# Designing a minibinder for a DUF4358 domain

The target is a DUF4358 domain-containing protein from the Bacillus cereus group.

Target sequence: MKKVSILLITVCFFLTGCGEDPENTISNIASTIEKNTGIQNLHTLSLENAKKQFKISEEEVETFVVRTTYTDADLTEYGVFYVNDEKYLKDVKSKIKKHTQEVASRMKKVDNSYYDIAKEAVIKEKDNYIFYSIAENQEAMKTVFLGYFDQEQPKDK

Starting binder: MKIRIVDLDGSDDPAGRARARRKVLAAIRRSKAKLRRFEAAGALDGDSYDDDFAELLREELRK

A model of the two together, with the target as the first chain:
């Protein structure tokens, strides 16, 4: 029964980010993924290259990270995107899917194991966040992503 | 620009960029034969690399 009181607190929500800051949320998720999976030797894809690869726009995406290996000889990448409005979720998810299909198409030419991994890339949304991964342990990475949001669920009792 | 990236590397300073460059070069050299095979098959994506890393790759694969 908090609906009547929401008006009194609204100004507070806009001033300091009393809720979770998307940049902090993404940073925490990414750090937890790499810690829990033990993956090393990733670097952050630049904004310029991410725009080329995913064709995302500032209308659709507020903040994101893409973590990837230093060369195409290794197949590990993941990302977390925070979209500006839920109406953009489908389009951003489609652009991520297209990227994963392009990776799979390239890997099909050179490595059947890499092709299988990329073809089964994980794409998952929760709230206004979208996670994707192409990695041997991509399902474990998905579990970390989803688990970050499930910890806020009220428990019975 | 309105989009913000989350930079886990802290690679905006010159020392951080120099470390990243050395890691890229080392990775290329460790996988040179594999990268040449990928290149010959058309499996490399030049847009996957920052411009200076793409130049490093091209230069190393010519050797």
């Amino acid at each position: 029964m908090k609906k009547v009181s929401i008006l009194l607190i609204t100004v507070c929500f806009f001033l300091t980010g009393c809720g979770e800051d998307p940049e902090n949320t993404i940073s925490n998720i990414a750090s937890t993924i790499e810690k829990n999976t033990g993956i090393q030797n990733l670097h952050t894809l630049s904004l310029e290259n991410a725009k080329k690869q995913f064709k995302i726009s500032e209308e659709e995406v507020e903040t994101f990270v893409v973590r990837t290996t230093y060369t195409d000889a290794d197949l590990t990448e993941y990302g977390v995107f925070y979209v500006n409005d839920e109406k953009y979720l489908k389009d951003v998810k489609s652009k991520i899917k297209k990227h994963t299909q392009e990776v799979a198409s390239r890997m099909k030419k050179v490595d059947n194991s890499y092709y299988d991994i990329a073809k089964e890339a994980v794409i998952k949304e929760k709230d206004n966040y979208i996670f994707y991964s192409i990695a041997e342990n991509q399902e474990a990475m998905k579990t970390v992503f989803l688990g970050y949001f499930d910890q806020e669920q009220p428990k019975d009792k | 620009m309105k989009i913000r990236i989350v930079d886990l590397d802290g690679s905006d300073d010159p020392a951080g960029r120099a470390r990243a460059r050395r890691k890229v070069l080392a990775a290329i050299r460790r996988s040179k034969a594999k990268l040449r095979r990928f290149e010959a098959a058309g499996a490399l994506d030049g847009d996957s690399y920052d411009d200076d890393f793409a130049e490093l790759l091209r230069e190393e694969l010519r050797k």

All structures and binding effects described here are computed predictions, not measurements.

1. The first variant combines F38Y, A41Y and S48T. Binder F38 nestles among target D72, M107, V110 and Y114, while A41 and S48 only graze the target. With these swaps, the binder is predicted to underperform the starting design, which remains the current lead. The pose shifts: Y38 meets only target T71, and Y41 reaches T68, T69, L75 and M107. These new contacts probably fail to replace the phenylalanine's fit.

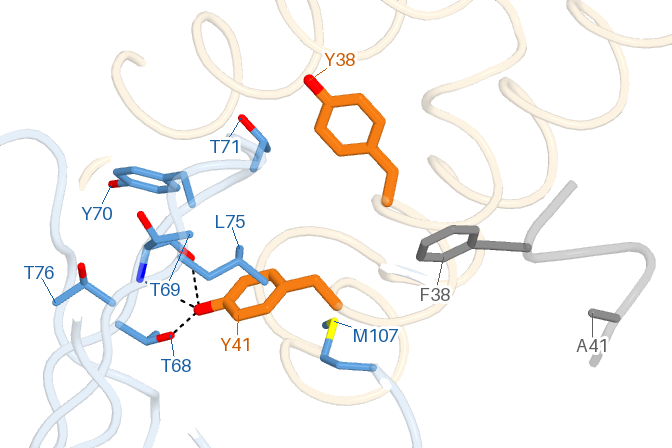
F38Y and A41Y near target T68, T71 and M107, with the old binder laid onto the new pose, old side chains gray, new ones orange and target residues blue. Each close-up shows one of several predicted models, with close polar atoms joined by dashes; only those that persist from model to model count as bonds in the text.

2. K34A and R37K alter the binder's first helix, where K34 hydrogen-bonds to target Y114 and the A73 backbone, and R37 to the V110 backbone. The modelled binder is likely looser than the current lead. K37 gains a salt bridge to target D111, but the pose moves and the original hydrogen bonds disappear, suggesting that they help position the helix.

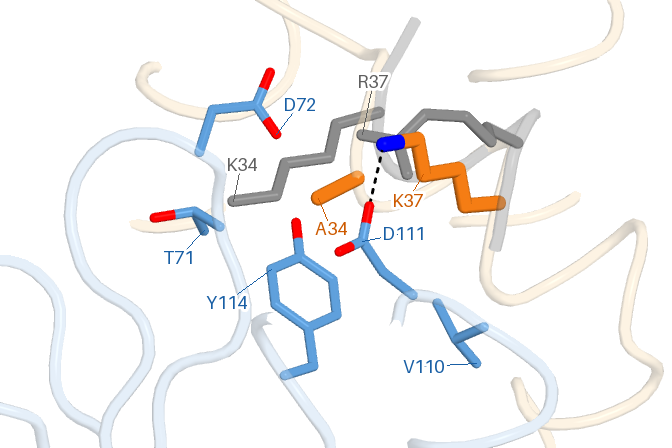
K34A and R37K near target D72, V110, D111 and Y114, with the old binder laid onto the new pose.

3. M1Y, S31K and F38K replace two binder residues that brush target E58 and A73, plus the well-packed phenylalanine. Predicted affinity is severely compromised, and no reliable binding arrangement emerges. A charged lysine plausibly suits target M107, V110 and Y114 poorly, although the other swaps may contribute.

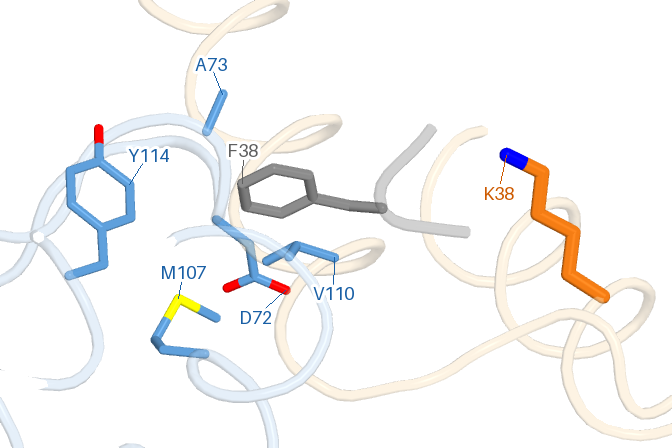
F38K laid onto the earlier pose, beside target M107, V110 and Y114.

4. L8W accompanies F38M. Binder L8 lies against target S27 and R67, and F38 occupies the patch around M107. In silico, the pair should lower affinity sharply, and the binder's placement becomes uncertain. Tryptophan may crowd its site, or flexible methionine may substitute poorly for a flat ring.

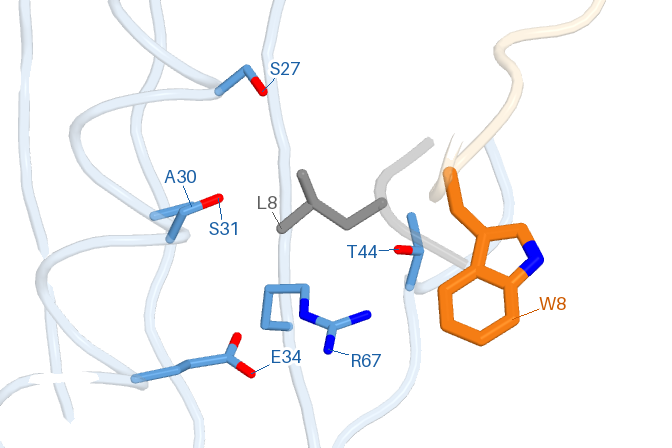
L8W laid onto the earlier pose, near target S27, A30 and R67.

5. I5L, S11R and S31N come together. Binder I5 touches target L47 and F64, S11 has no stable partner, and S31 skims A73. As a set, the swaps are predicted to favor binding, and this variant becomes the current lead. L5 now rests on target T44 and F64, and N31 on A73. R11 lies along target T44 and S46 and hydrogen-bonds to the T44 backbone. Arginine's reach probably helps, but no swap is isolated.

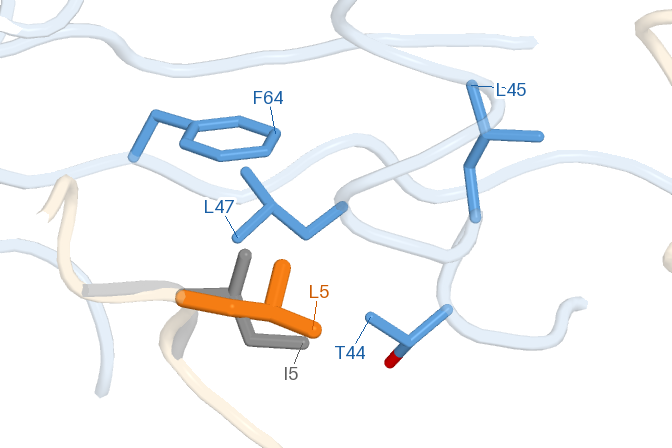
I5L beside target T44, L47 and F64.

6. L8S, V24K and I28T make three hydrophobic binder positions polar. L8 contacts target S27 and R67, V24 contacts Y70, and I28 lightly touches T71. This binder is expected to bind far more weakly than the current lead. S8 has no lasting contact, K24 still meets target Y70, and binder I3 loses target I56 and S57. Reduced hydrophobic burial or a less stable binder fold could be responsible.

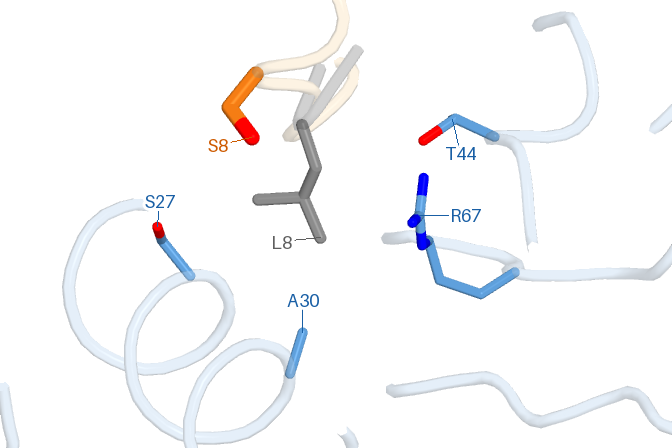
L8S near target S27 and R67.

7. M1L and A41D change peripheral binder residues, M1 near target E58 and A41 near K109 and V110. With both in place, the binder is predicted to fall far behind the current lead, and it finds no dependable pose. The sparse original contacts do not explain this, though aspartate may destabilize the binder's helix.

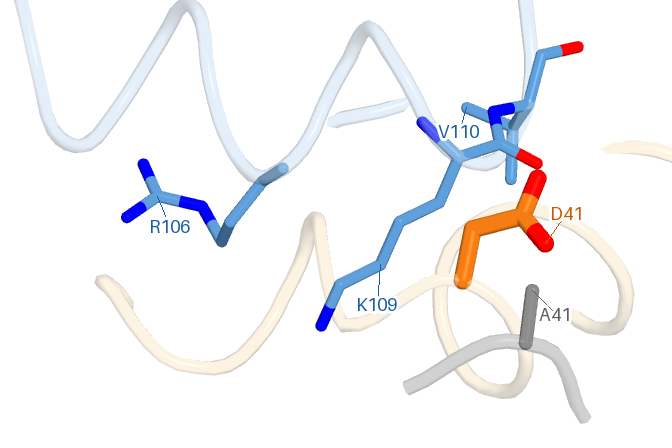
A41D laid onto the earlier pose, near target R106, K109 and V110.

8. G16Y changes a glycine in the binder's first helix that makes no persistent target contact. The modelled binder is likely tighter, and it becomes the current lead. Y16 only grazes target H43 and Y70, so contacts explain little. Replacing a flexible glycine may steady the helix.

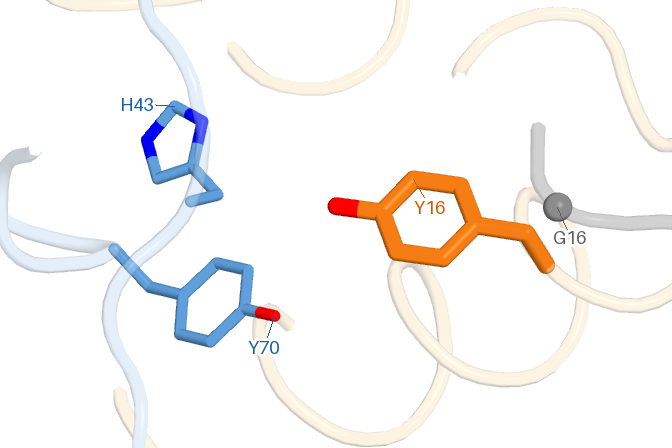
G16Y near target H43 and Y70.

9. L5A and R11Q shorten two binder side chains: L5 rests on target T44 and F64, and R11 on T44 and S46. Predicted affinity is reduced. A5 touches target L47 and F64, while Q11 keeps the hydrogen bond to the T44 backbone but loses the packing. Covering the surface around T44 therefore seems to matter beyond that bond.

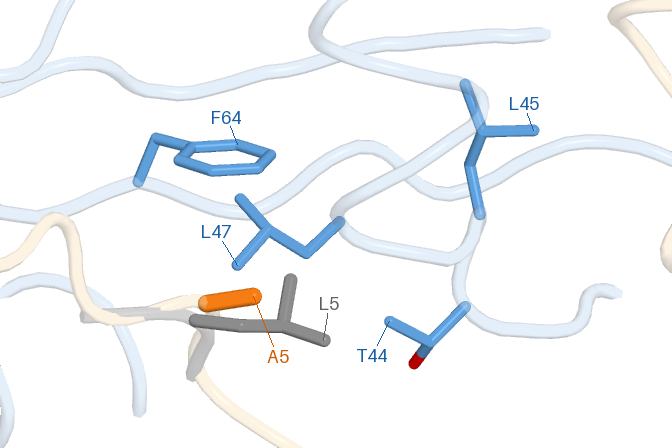
L5A beside target T44, L47 and F64.

10. K2N, I3K and R4K alter the binder's N-terminal stretch. K2 makes little contact, I3 fits among target L47, I56, S57, E58 and F64, and R4 forms salt bridges with D21, E23 and E62. In silico, these swaps should lower affinity. K3 loses target I56, S57 and F64 and approaches the like-charged K51. K4 retains the backbone hydrogen bonds but none of the salt bridges. Both changes are plausible costs.

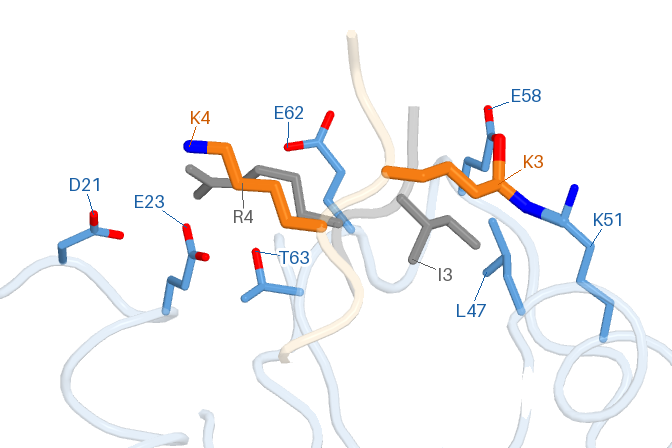
I3K and R4K among target D21, E23, L47, K51 and E62.

11. L8P and D9W change neighboring binder loop residues. L8 lies against target S27 and R67, while D9 hydrogen-bonds to T44 and forms a salt bridge with R67. Together they are predicted to favor binding, making this variant the current lead. P8 scarcely touches the target, but W9 spreads over target A30, E34 and R67, and binder D7 now hydrogen-bonds to T44. The broad indole ring may outweigh an exposed salt bridge, and proline may stiffen the loop.

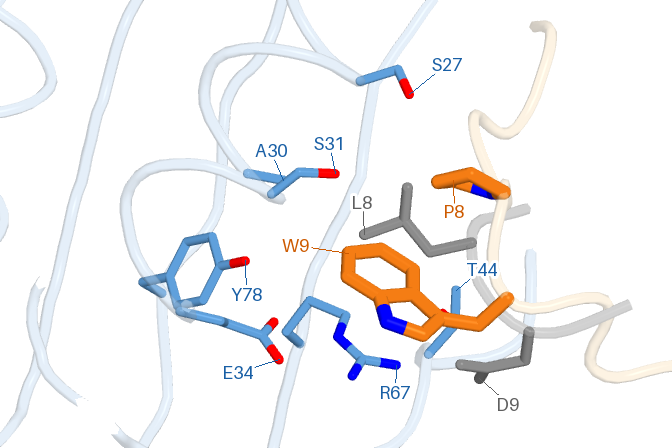
L8P and D9W near target S27, A30, E34 and R67.

12. The next swaps are M1T, N31E and D47E. Binder M1 brushes target E58, N31 rests on A73, and D47 touches K52 and makes backbone hydrogen bonds with N49 and Q53. This binder is expected to bind much more weakly than the current lead. E31 sits near target D74, and E47 keeps only the Q53 bond. Charge repulsion and a looser loop may both contribute.

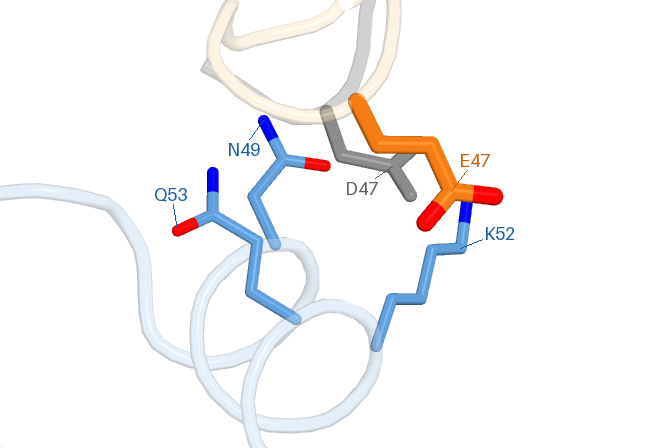
D47E beside target N49, K52 and Q53.

13. G42Q changes the glycine just after the binder's first helix, in faint contact with target R106 and K109. With G42Q in place, the binder is predicted to underperform the current lead by a wide margin, with no trustworthy pose. Glycine allows backbone angles that other residues resist, so this turn may depend on it.

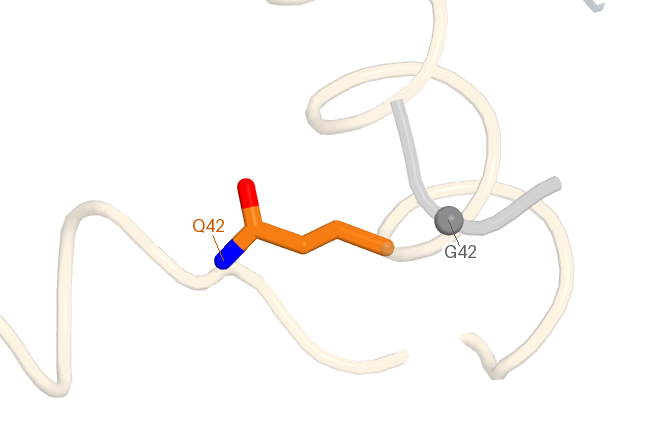
G42Q laid onto the earlier pose, with no target residue close enough to draw.

14. L5V joins A43E and Y49K. Binder L5 meets target T44 and F64, A43 meets R106 and V110, and Y49 lies over T71 and D72, hydrogen-bonding to D72. The modelled binder is likely far looser than the current lead. V5 trades target T44 for L47, E43 loses V110, and K49 turns toward T68 and Y70. Losing the tyrosine's grip on D72 is a plausible cause, though binder R11 also loses its contacts.

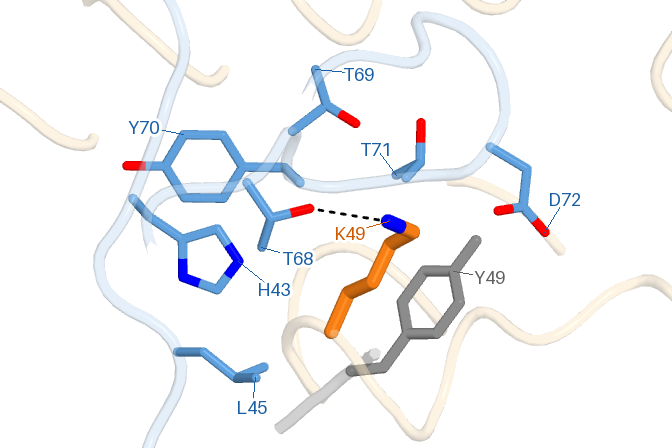
Y49K near target T68, Y70, T71 and D72.

15. L5M, V6F and K34R are combined. Binder L5 touches target T44 and F64, V6 fits among E23, I26, S27 and F64, and K34 hydrogen-bonds to A73 and Y114. Predicted affinity is greatly diminished. M5 broadens its contacts, but F6 loses its packing against target I26 and F64. R34 exchanges the Y114 bond for a salt bridge to target D111. Phenylalanine may be too bulky for the valine's niche.

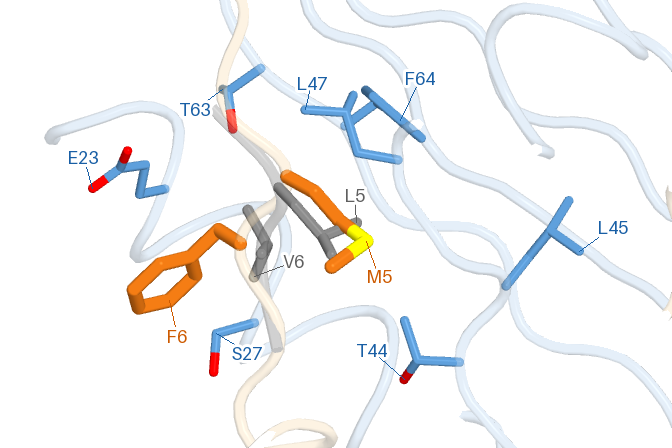
L5M and V6F near target E23, S27, L47 and F64.

16. I3N, R11A and S48N follow. Binder I3 fills the site around target L47, I56 and F64, R11 engages T44 and S46, and S48 hydrogen-bonds to Q53. In silico, affinity should drop steeply. N3 merely skims target E58, and A11 retains only packing against T44. N48 adds a bond to target D72, apparently too little to offset the vacated hydrophobic site and the missing arginine.

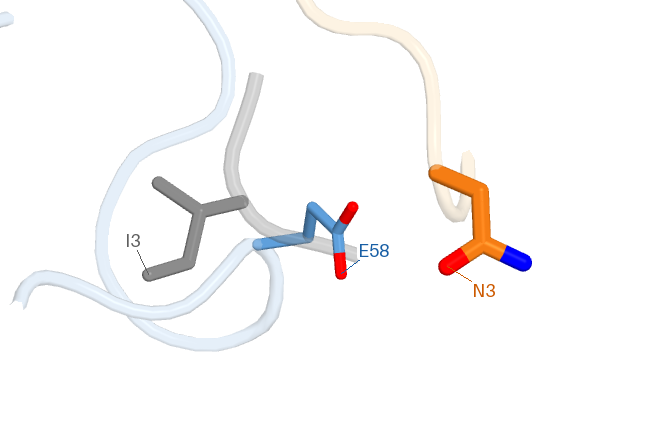
I3N near target E58, with the old binder laid onto the new pose.

17. A41H enlarges a binder residue that grazes target K109 and V110. Taken on its own, the swap is predicted to be roughly binding-neutral, and the current lead stays. H41 settles against target V110, while binder W9 loses target E34. This edge position seems to accommodate histidine without benefiting.

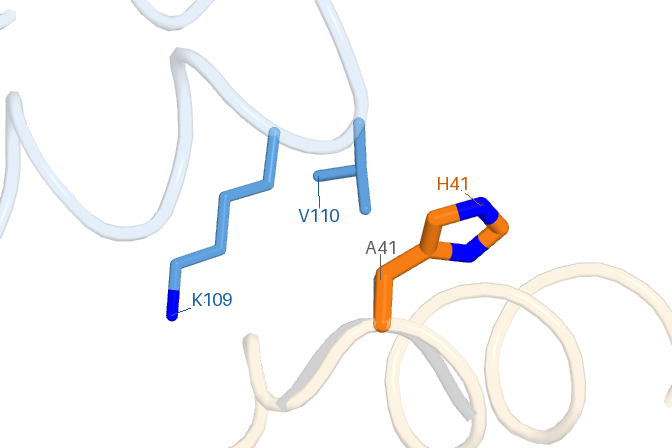
A41H beside target K109 and V110.

18. W9D and R11P replace the binder tryptophan covering target A30, E34 and R67 and the arginine at T44 and S46. This binder is expected to bind far more weakly than the current lead. D9 restores the salt bridge to target R67, but P11 has no steady partner. The loop appears to gain more from its two large side chains than from that charge pair.

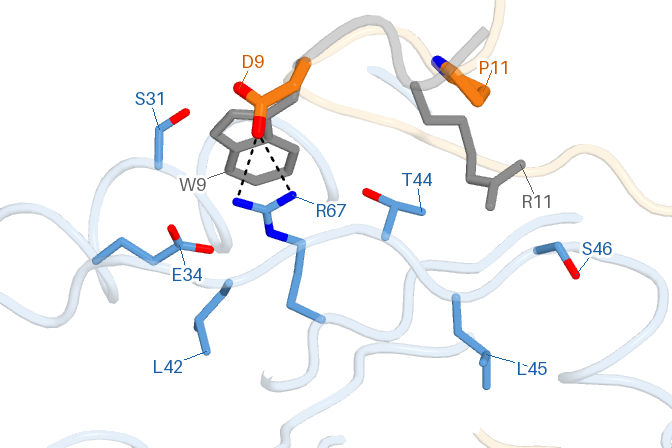
W9D and R11P near target E34, T44, S46 and R67.

19. D7E and F38A alter binder D7, which hydrogen-bonds to target T44, and F38, which sits among D72, M107, V110 and Y114. With these swaps, the binder is predicted to trail the current lead badly, and its position is unresolved. Alanine probably leaves the hydrophobic patch unfilled, although the longer glutamate could also disturb the loop.

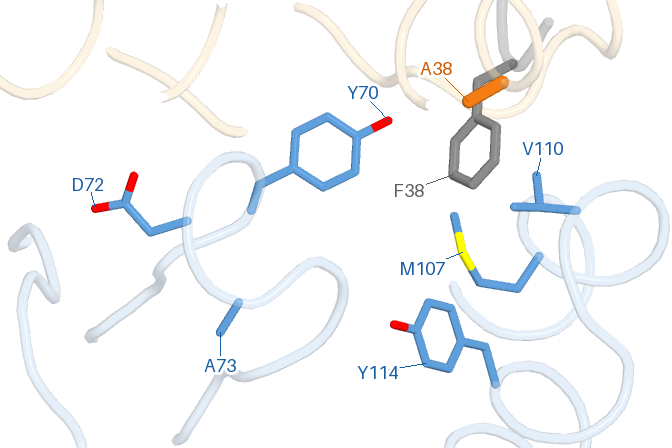
F38A near target D72, M107, V110 and Y114.

The best design overall is variant 11, which carries I5L, L8P, D9W, S11R, G16Y and S31N. It is predicted to bind far better than the starting design, with a confidently modelled interface.

Final binder: MKIRLVDPWGRDDPAYRARARRKVLAAIRRNKAKLRRFEAAGALDGDSYDDDFAELLREELRK

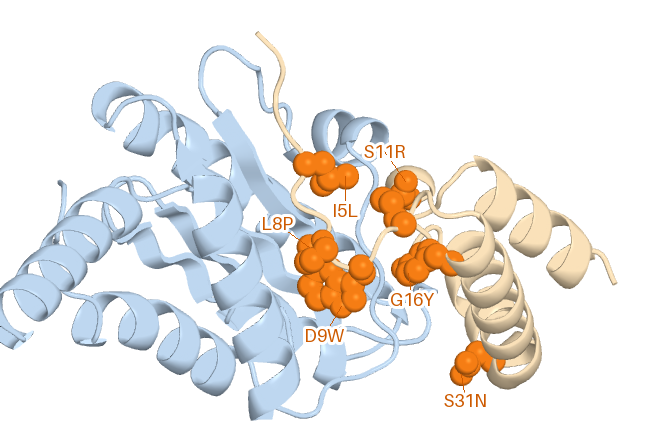
The final complex, with the target pale blue, the binder pale orange and side chains that differ from the start as orange spheres.

For this target, the predictions favor a binder that holds two regions, though most evidence comes from combined swaps. At the first, binder R4 and V6 pair through their backbones with the target strand at E62 and F64. Favored side chains are hydrophobic at binder positions 3 and 5, compact at 6, and arginine at 4, facing the target's acids. Tryptophan at 9, alongside proline at 8, covers target A30, E34 and R67, while arginine at 11 spans T44 and S46.

At the second region, the predictions favor binder F38 against target M107, V110 and Y114, supported by hydrogen bonds from binder K34 and R37, and binder Y49 at target D72. Within the binder, they prefer tyrosine to glycine at helical position 16, but glycine to glutamine at turn position 42. They argue against replacing F38, making position 3 polar, enlarging position 6 to an aromatic ring, or placing like charges beside target K51 and D74.